# Nanobody substitutions against an enterococcal PASTA domain protein

The target is a PASTA domain-containing protein from Enterococcus.

Target sequence: MKLVTEKVFSQSISLDSVVSQQTAAGTKIARQEEMKVQISKGKPLVVPNYANYTLEEARELSGKISAVLKSTYSETIPFGHFISQNIAAGTELDEKDNPPTIEVVYSEGRPYVKDLRKNTLEGDLPKLFFETYSSKGANITYDVYYLDSDQPKGTVVEMSSYGEYLPLNANLTIGISLGNIQPAADSPATANEPKEEEQPEEAD

Starting nanobody, numbered sequentially rather than by an antibody scheme: QVQLQESGGGLVQPGGSLRLSCAASGDVSSIRLIGWYRQSPGKQRELVATIRSSGIANHVYSVKGRFTISRENAKNAWYLQMNSLKPEDTGVYYCHAYLTRYDHSWGQGTQVTVSS

Backbone model:
Amino acid sequence: MKLVTEKVFSQSISLDSVVSQQTAAGTKIARQEEMKVQISKGKPLVVPNYANYTLEEARELSGKISAVLKSTYSETIPFGHFISQNIAAGTELDEKDNPPTIEVVYSEGRPYVKDLRKNTLEGDLPKLFFETYSSKGANITYDVYYLDSDQPKGTVVEMSSYGEYLPLNANLTIGISLGNIQPAADSPATANEPKEEEQPEEAD
Amino acid sequence: QVQLQESGGGLVQPGGSLRLSCAASGDVSSIRLIGWYRQSPGKQRELVATIRSSGIANHVYSVKGRFTISRENAKNAWYLQMNSLKPEDTGVYYCHAYLTRYDHSWGQGTQVTVSS
Repeated sequence: MKLVTEKVFSQSISLDSVVSQQTAAGTKIARQEEMKVQISKGKPLVVPNYANYTLEEARELSGKISAVLKSTYSETIPFGHFISQNIAAGTELDEKDNPPTIEVVYSEGRPYVKDLRKNTLEGDLPKLFFETYSSKGANITYDVYYLDSDQPKGTVVEMSSYGEYLPLNANLTIGISLGNIQPAADSPATANEPKEEEQPEEAD
Repeated sequence: QVQLQESGGGLVQPGGSLRLSCAASGDVSSIRLIGWYRQSPGKQRELVATIRSSGIANHVYSVKGRFTISRENAKNAWYLQMNSLKPEDTGVYYCHAYLTRYDHSWGQGTQVTVSS
């Protein structure tokens, strides 16, 4: 007699107990026949349907299944809503077989560009754009140019976009101070300035 | 080095249109970026739009959808098409050419007045 075992999940049969056997107990088996037996693996770990949870609810979800919650930008899926999970909901996992970590992706919404003027140095831009955008799936790039300014050299002083949401693919033009202007002398705004239009605060 | 001359300013009613031109002479093939700036009465000069030598254009939020920066293919001229003009758009408009950190120029400006 040759015993062939197969492991199956069971909600009620304890780990390593017989769930079923192909041939009934007490049956005489010819010397070369195989007897097939099912052995319990215990209760399965069932992968949740993360589409039923917001990001905040998913963070508070407890259990034996390990999950990593990731976010990515989306033009269509609102902030905090489910995008995908890498292991299908309802998948049965065996706790003892080093079950994989579930990767769950939630929407970050659309990228937002803050006003960086007078608050950011040119040297900070590579890290800032990577951490804010590229790391979350948005292709937001920039090109710099230099202009005369009374701000410290290297300070961001102009931006083509700020205080608004961006598409997932965008390029910004960012102006960097040369730090070479005295406030009253070198700007076209001050160089040929007539007496400030006496009327501006009254005539607008 | 380049020299810039703006034209096309004037008086226009709210909702009207103007087209500003920036003509360049000198080392025009070396221009990397053209920008339009404006200075409203009592305010600092501010960026309005840019266009790179590659043709990539950007517009600040307050003019997006109303203003369009462009260039003519076989020429030393750049344009700012200004539609749906508002009193807030009143000011002196300047063209700026960026070539290198050490070589950039401003035009003299052209007045745009949007009467209320």

Every structure and outcome here is a computer prediction, and none is a laboratory measurement.

## The CDR loops

What does Leu33Ile do in the nanobody's CDR1? The variant is predicted to bind worse than the starting design. Leu33 rests against the target's Tyr145 and Thr173, whereas isoleucine yields no reliable model of the complex. Both are hydrophobic, so shape may matter: isoleucine branches closer to the backbone.

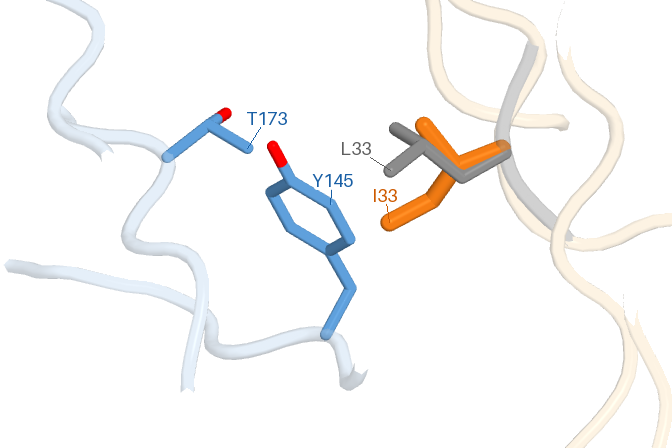
Leu33Ile is laid onto the earlier pose near Tyr145 and Thr173, with the old side chain gray, the new one orange and target residues blue. In every panel, a dashed line is a polar contact in that particular model; the text counts only contacts that most of the models share.

How does His104Asn, in CDR3, compare with the start? It comes out ahead in the prediction and becomes the current lead. Histidine only grazes the target's Asp148 and Leu178, and asparagine brushes these plus Tyr146 and Leu147. A smaller polar group may fit more easily, though such faint contacts explain little.

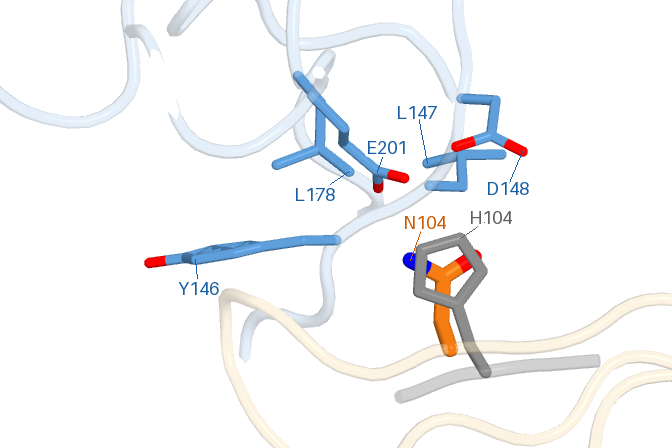
His104Asn is shown with target residues Tyr146, Leu147, Asp148 and Leu178.

With Asn104 in place, what follows from Arg52Tyr in CDR2? The calculation strongly disfavors it. Arg52 lies against the target's Asp143 and forms a salt bridge with it, while the tyrosine variant has no dependable pose. Tyrosine both removes the charge and adds a rigid ring, and this round cannot separate the two effects.

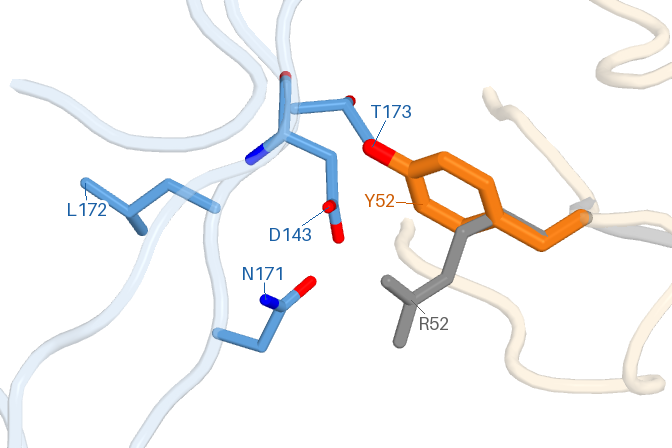
Arg52Tyr is laid onto the earlier pose beside target residues Asp143, Asn171 and Thr173.

How does Asn104Phe fare in CDR3? It is predicted to bind far more weakly than the current lead. Asparagine's light touch on target residues 146 to 148 and Leu178 gives way to a complex that cannot be modelled with confidence. A bulky nonpolar ring may sit poorly beside the charged Asp148.

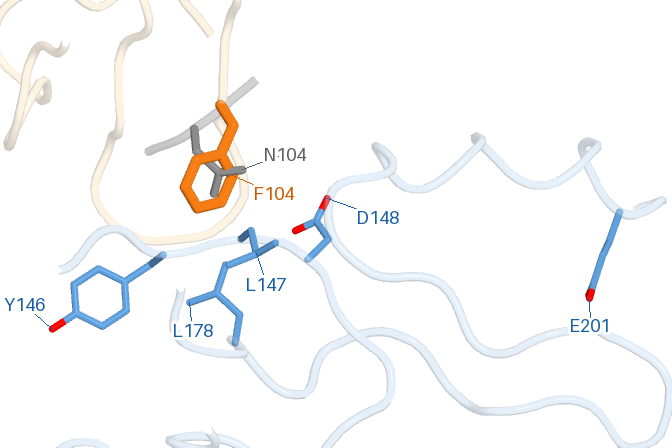
Asn104Phe appears with the target's Tyr146, Leu147, Asp148 and Leu178.

What happens with Arg52Thr in CDR2? This variant is predicted to bind better, and it takes over as the current lead. Threonine still rests on the target's Asp143, without the salt bridge, and the pose shifts. The binder's Ile56 now lies against target Asn171 and its Asn58 hydrogen-bonds to that residue, while Leu33 loses contact with target Thr173.

A short side chain at 52 may let the loop settle more closely. Since the charge is dispensable here, tyrosine's bulk is the likelier reason for its poor showing.

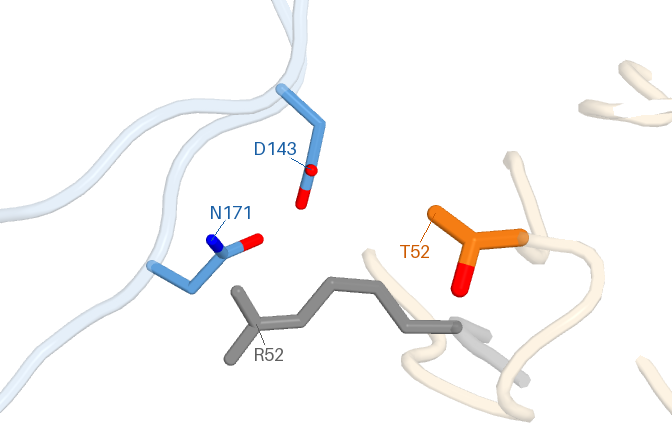
Arg52Thr is shown with target residues Asp143 and Asn171.

In the design carrying Thr52 and Asn104, what is the effect of Ile56Asn in CDR2? Predicted binding is about the same, so Ile56 stays. Isoleucine leans on the target's Asn171, whereas asparagine merely skims Asp143. The position apparently does not require a hydrophobic side chain.

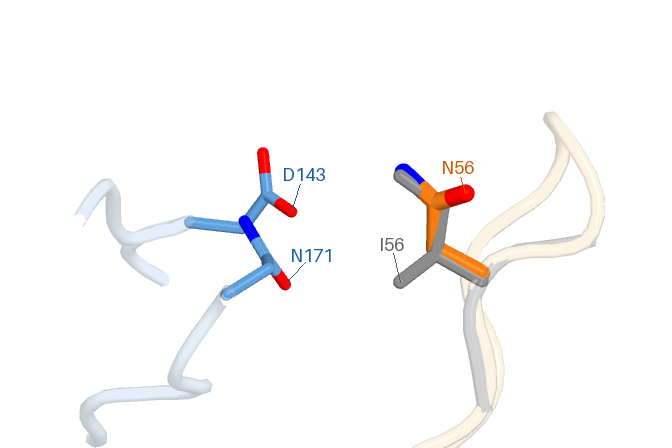
Ile56Asn appears beside the target's Asp143 and Asn171.

## Along CDR3

Where does Tyr102Gly leave the design? It comes out far behind in the prediction. Tyr102 only grazes Glu201 in the target's acidic tail, yet the glycine variant has no trustworthy pose. That contact does not account for the loss, although glycine could make the loop too flexible.

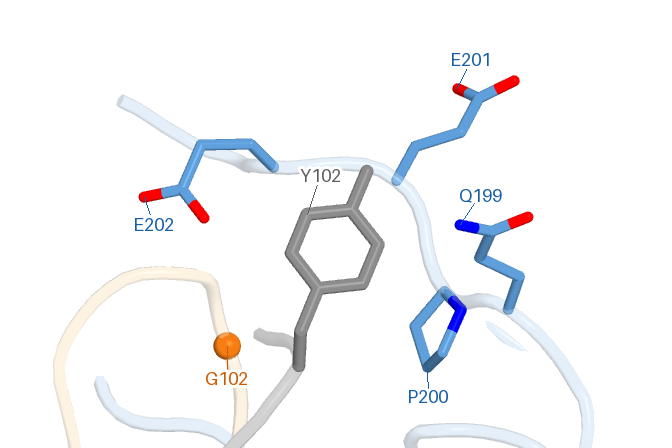
Tyr102Gly is laid onto the earlier pose near target residues Gln199 to Glu202.

What about Arg101Tyr, one position earlier? The variant is predicted to bind much worse. In the current lead, Arg101 forms a salt bridge with the target's Glu122 and both rests on and hydrogen-bonds to Tyr146, despite the like charge of target Lys153 nearby. Tyrosine gives no reliable complex, perhaps because it lacks arginine's charge and flexible reach.

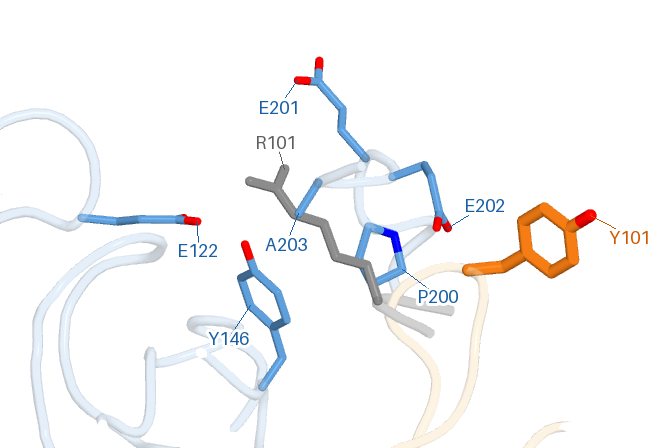
Arg101Tyr is laid onto the earlier pose with the target's Glu122, Tyr146 and Pro200 to Ala203.

How does Arg101Val compare with the current lead? It is disfavored by the calculation. Valine keeps contact with the target's Tyr146 in a shifted pose, but loses the hydrogen bond to it and the salt bridge to Glu122. Those polar links seem to be worth more than any relief from the repulsion with Lys153.

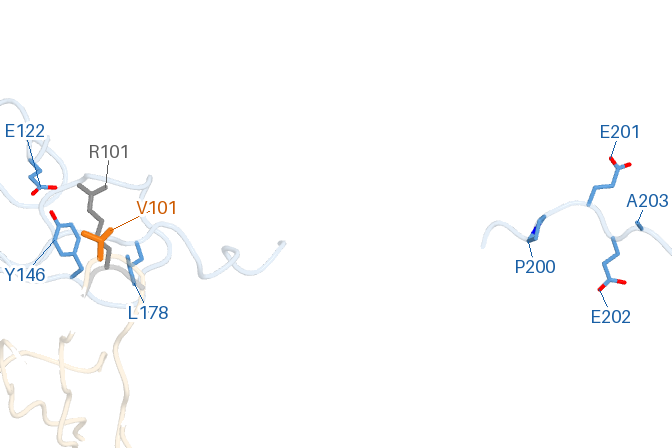
Arg101Val is shown with target residues Glu122, Tyr146 and Leu178.

What does Asn104His do now that Thr52 is present? Restoring the original residue is predicted to weaken binding greatly. Asparagine lightly touches target residues 146 to 148 and Leu178, while histidine leaves the binding pose uncertain. The preference for asparagine over histidine thus holds with either arginine or threonine at 52.

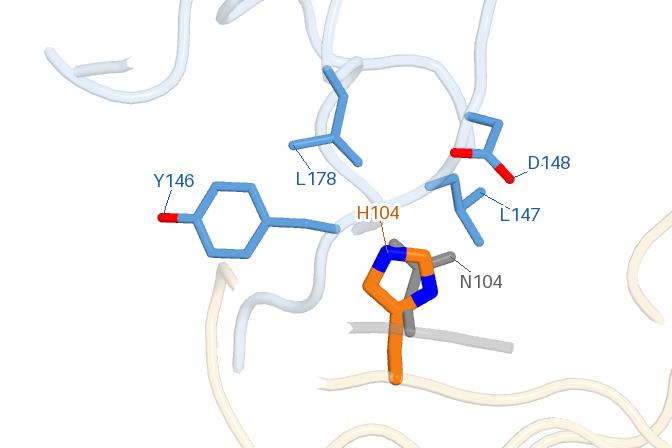
Asn104His appears with the target's Tyr146, Leu147, Asp148 and Leu178.

At the base of CDR3, what comes of His96Asn? The calculation puts it far behind the current lead. His96 lies against the target's Tyr145 and Leu147, and no convincing pose emerges with asparagine. The ring probably covers this hydrophobic patch in a way the smaller amide cannot.

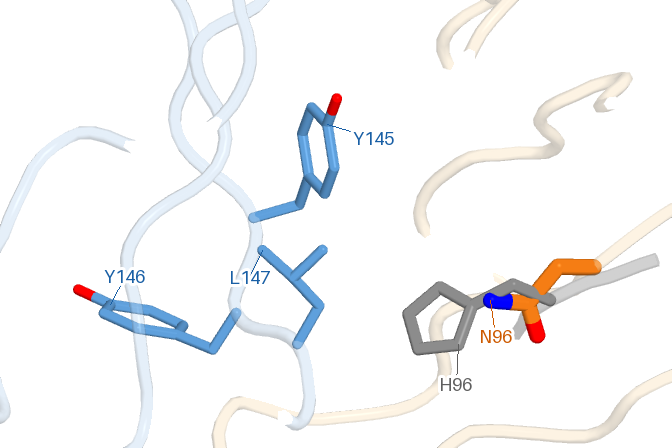
His96Asn is shown beside target residues Tyr145, Tyr146 and Leu147.

How does the design respond to Thr100Ser? It comes out roughly level in the prediction, and Thr100 is kept. Neither side chain makes a lasting contact with the target, so losing a methyl group plausibly matters little. The binder's Tyr102 gains a hydrogen bond to target Lys153, with no evident benefit.

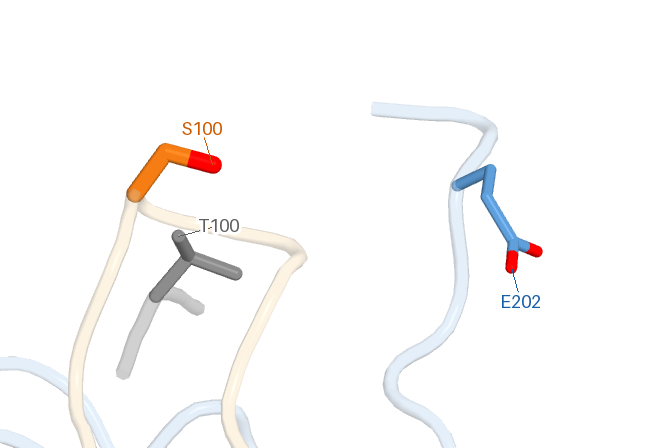
Thr100Ser appears with the target's Glu202.

What is the result of Asn104Tyr? It is predicted to bind far more weakly. Where asparagine makes only glancing contacts, tyrosine hydrogen-bonds to the target's Asp148 and presses against it and Leu178. Elsewhere, the binder's Leu33 regains target Thr173, and Asn58 gains a hydrogen bond to the backbone of target Asn171.

However, Asn58 loses its bond to Thr173, Thr52 leaves target Asp143, and His96 leaves target Tyr145. The ring may win local contacts at the expense of the wider fit.

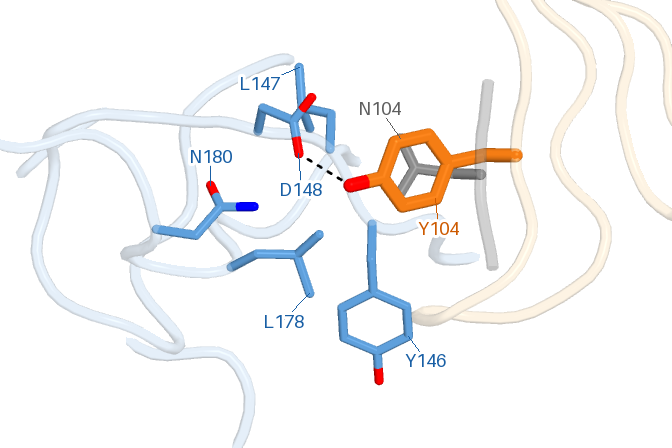
Asn104Tyr is shown with target residues Tyr146, Leu147, Asp148, Leu178 and Asn180.

What does Tyr102Asn bring? The variant is heavily disfavored by the calculation. Tyrosine's slight contact with target Glu201 is replaced by an unreliable pose, and again the contacts do not explain why. Glycine's flexibility cannot be the whole story, and the ring may help shape CDR3.

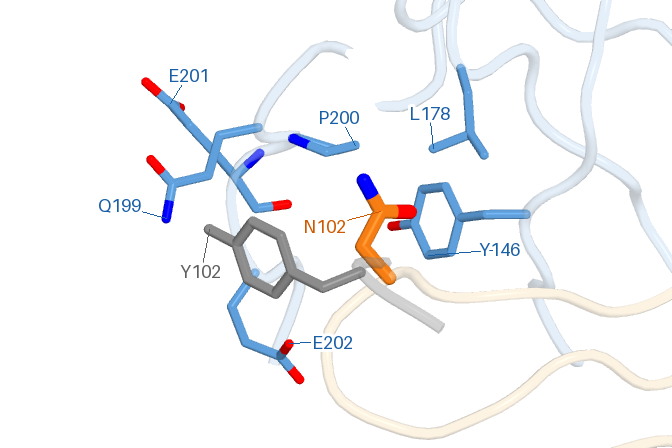
Tyr102Asn is laid onto the earlier pose near the target's Tyr146, Leu178 and Gln199 to Glu202.

## CDR2 and CDR3 side chains

How does Thr50Arg, in CDR2, turn out? It is predicted to bind far worse. Thr50 sits against the target's Thr173 and hydrogen-bonds to it, whereas arginine produces no credible pose. A long charged side chain probably crowds a spot suited to a small hydroxyl.

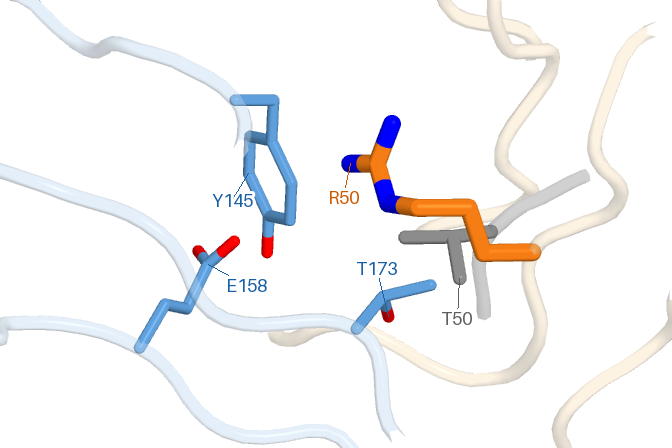
Thr50Arg appears with target residues Tyr145, Glu158 and Thr173.

What happens in CDR3 with Arg101Trp? It falls far behind in the prediction. Arginine's links to the target's Glu122 and Tyr146 give way to a complex that cannot be placed reliably. All three replacements remove the positive charge, and the two aromatics fare worse than valine, suggesting an added cost for rigid bulk.

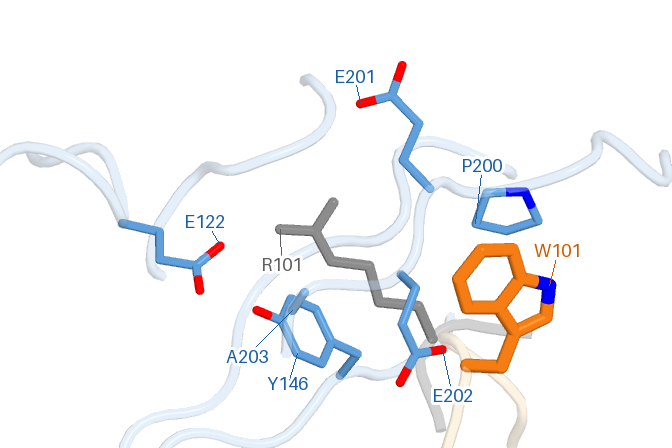
Arg101Trp is laid onto the earlier pose with the target's Glu122, Tyr146 and Pro200 to Ala203.

And how does Ile56Arg fare in CDR2? It is predicted to bind more tightly and becomes the current lead. Arginine keeps isoleucine's contact with the target's Asn171 and adds a salt bridge to Asp143 as the pose shifts. Since neutral asparagine changes little here, charge and reach are the likely benefits. Asp143 has an arginine partner again, now from position 56 instead of 52.

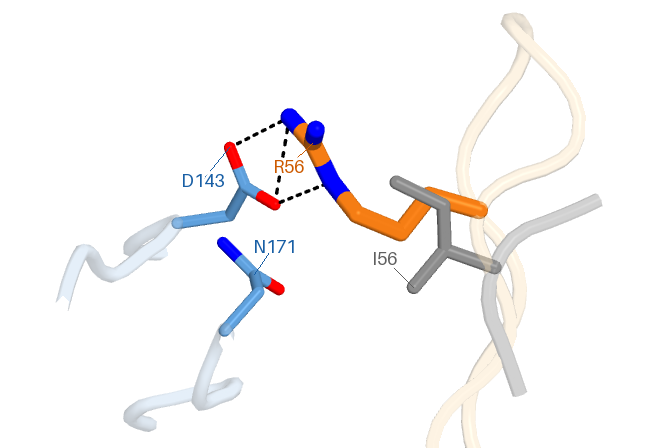
Ile56Arg is shown with target residues Asp143 and Asn171.

## What the target wants

The best design overall carries Arg52Thr/Ile56Arg/His104Asn. It is predicted to bind far better than the start, with a confidently modelled interface.

Final nanobody: QVQLQESGGGLVQPGGSLRLSCAASGDVSSIRLIGWYRQSPGKQRELVATITSSGRANHVYSVKGRFTISRENAKNAWYLQMNSLKPEDTGVYYCHAYLTRYDNSWGQGTQVTVSS

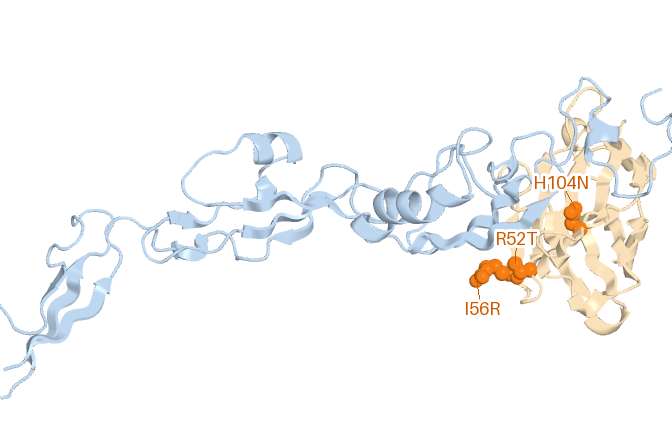
The whole final complex shows the target in pale blue, the binder in pale orange and the side chains that differ from the start as orange spheres.

The predictions favor covering the target's Tyr145, Tyr146 and Leu147 with the binder's Leu33, His96 and Arg101, alongside Tyr37 and Tyr98. Arg101 keeps its hydrogen bond to Tyr146 in the final model, though its salt bridge to Glu122 is no longer seen. Toward the target's Asp143, Asn171 and Thr173, they favor small threonines at binder positions 50 and 52 and a long, positive arginine at 56, with Asn58 adding hydrogen bonds.

The framework also contributes: Leu47 meets target Glu158, Val60 meets Ser160, Tyr61 and Lys64 engage Glu164, and Trp106 hydrogen-bonds to Asp148. These residues, like Tyr37, Asn58 and Tyr98, are never substituted, so their importance is inferred from contacts alone.

In CDR3, the predictions prefer a compact amide at 104 and tyrosine at 102, while 100 accepts threonine or serine. They argue against rings at 52, 101 and 104, arginine at 50, isoleucine at 33, valine at 101, and smaller replacements for the rings at 96 and 102.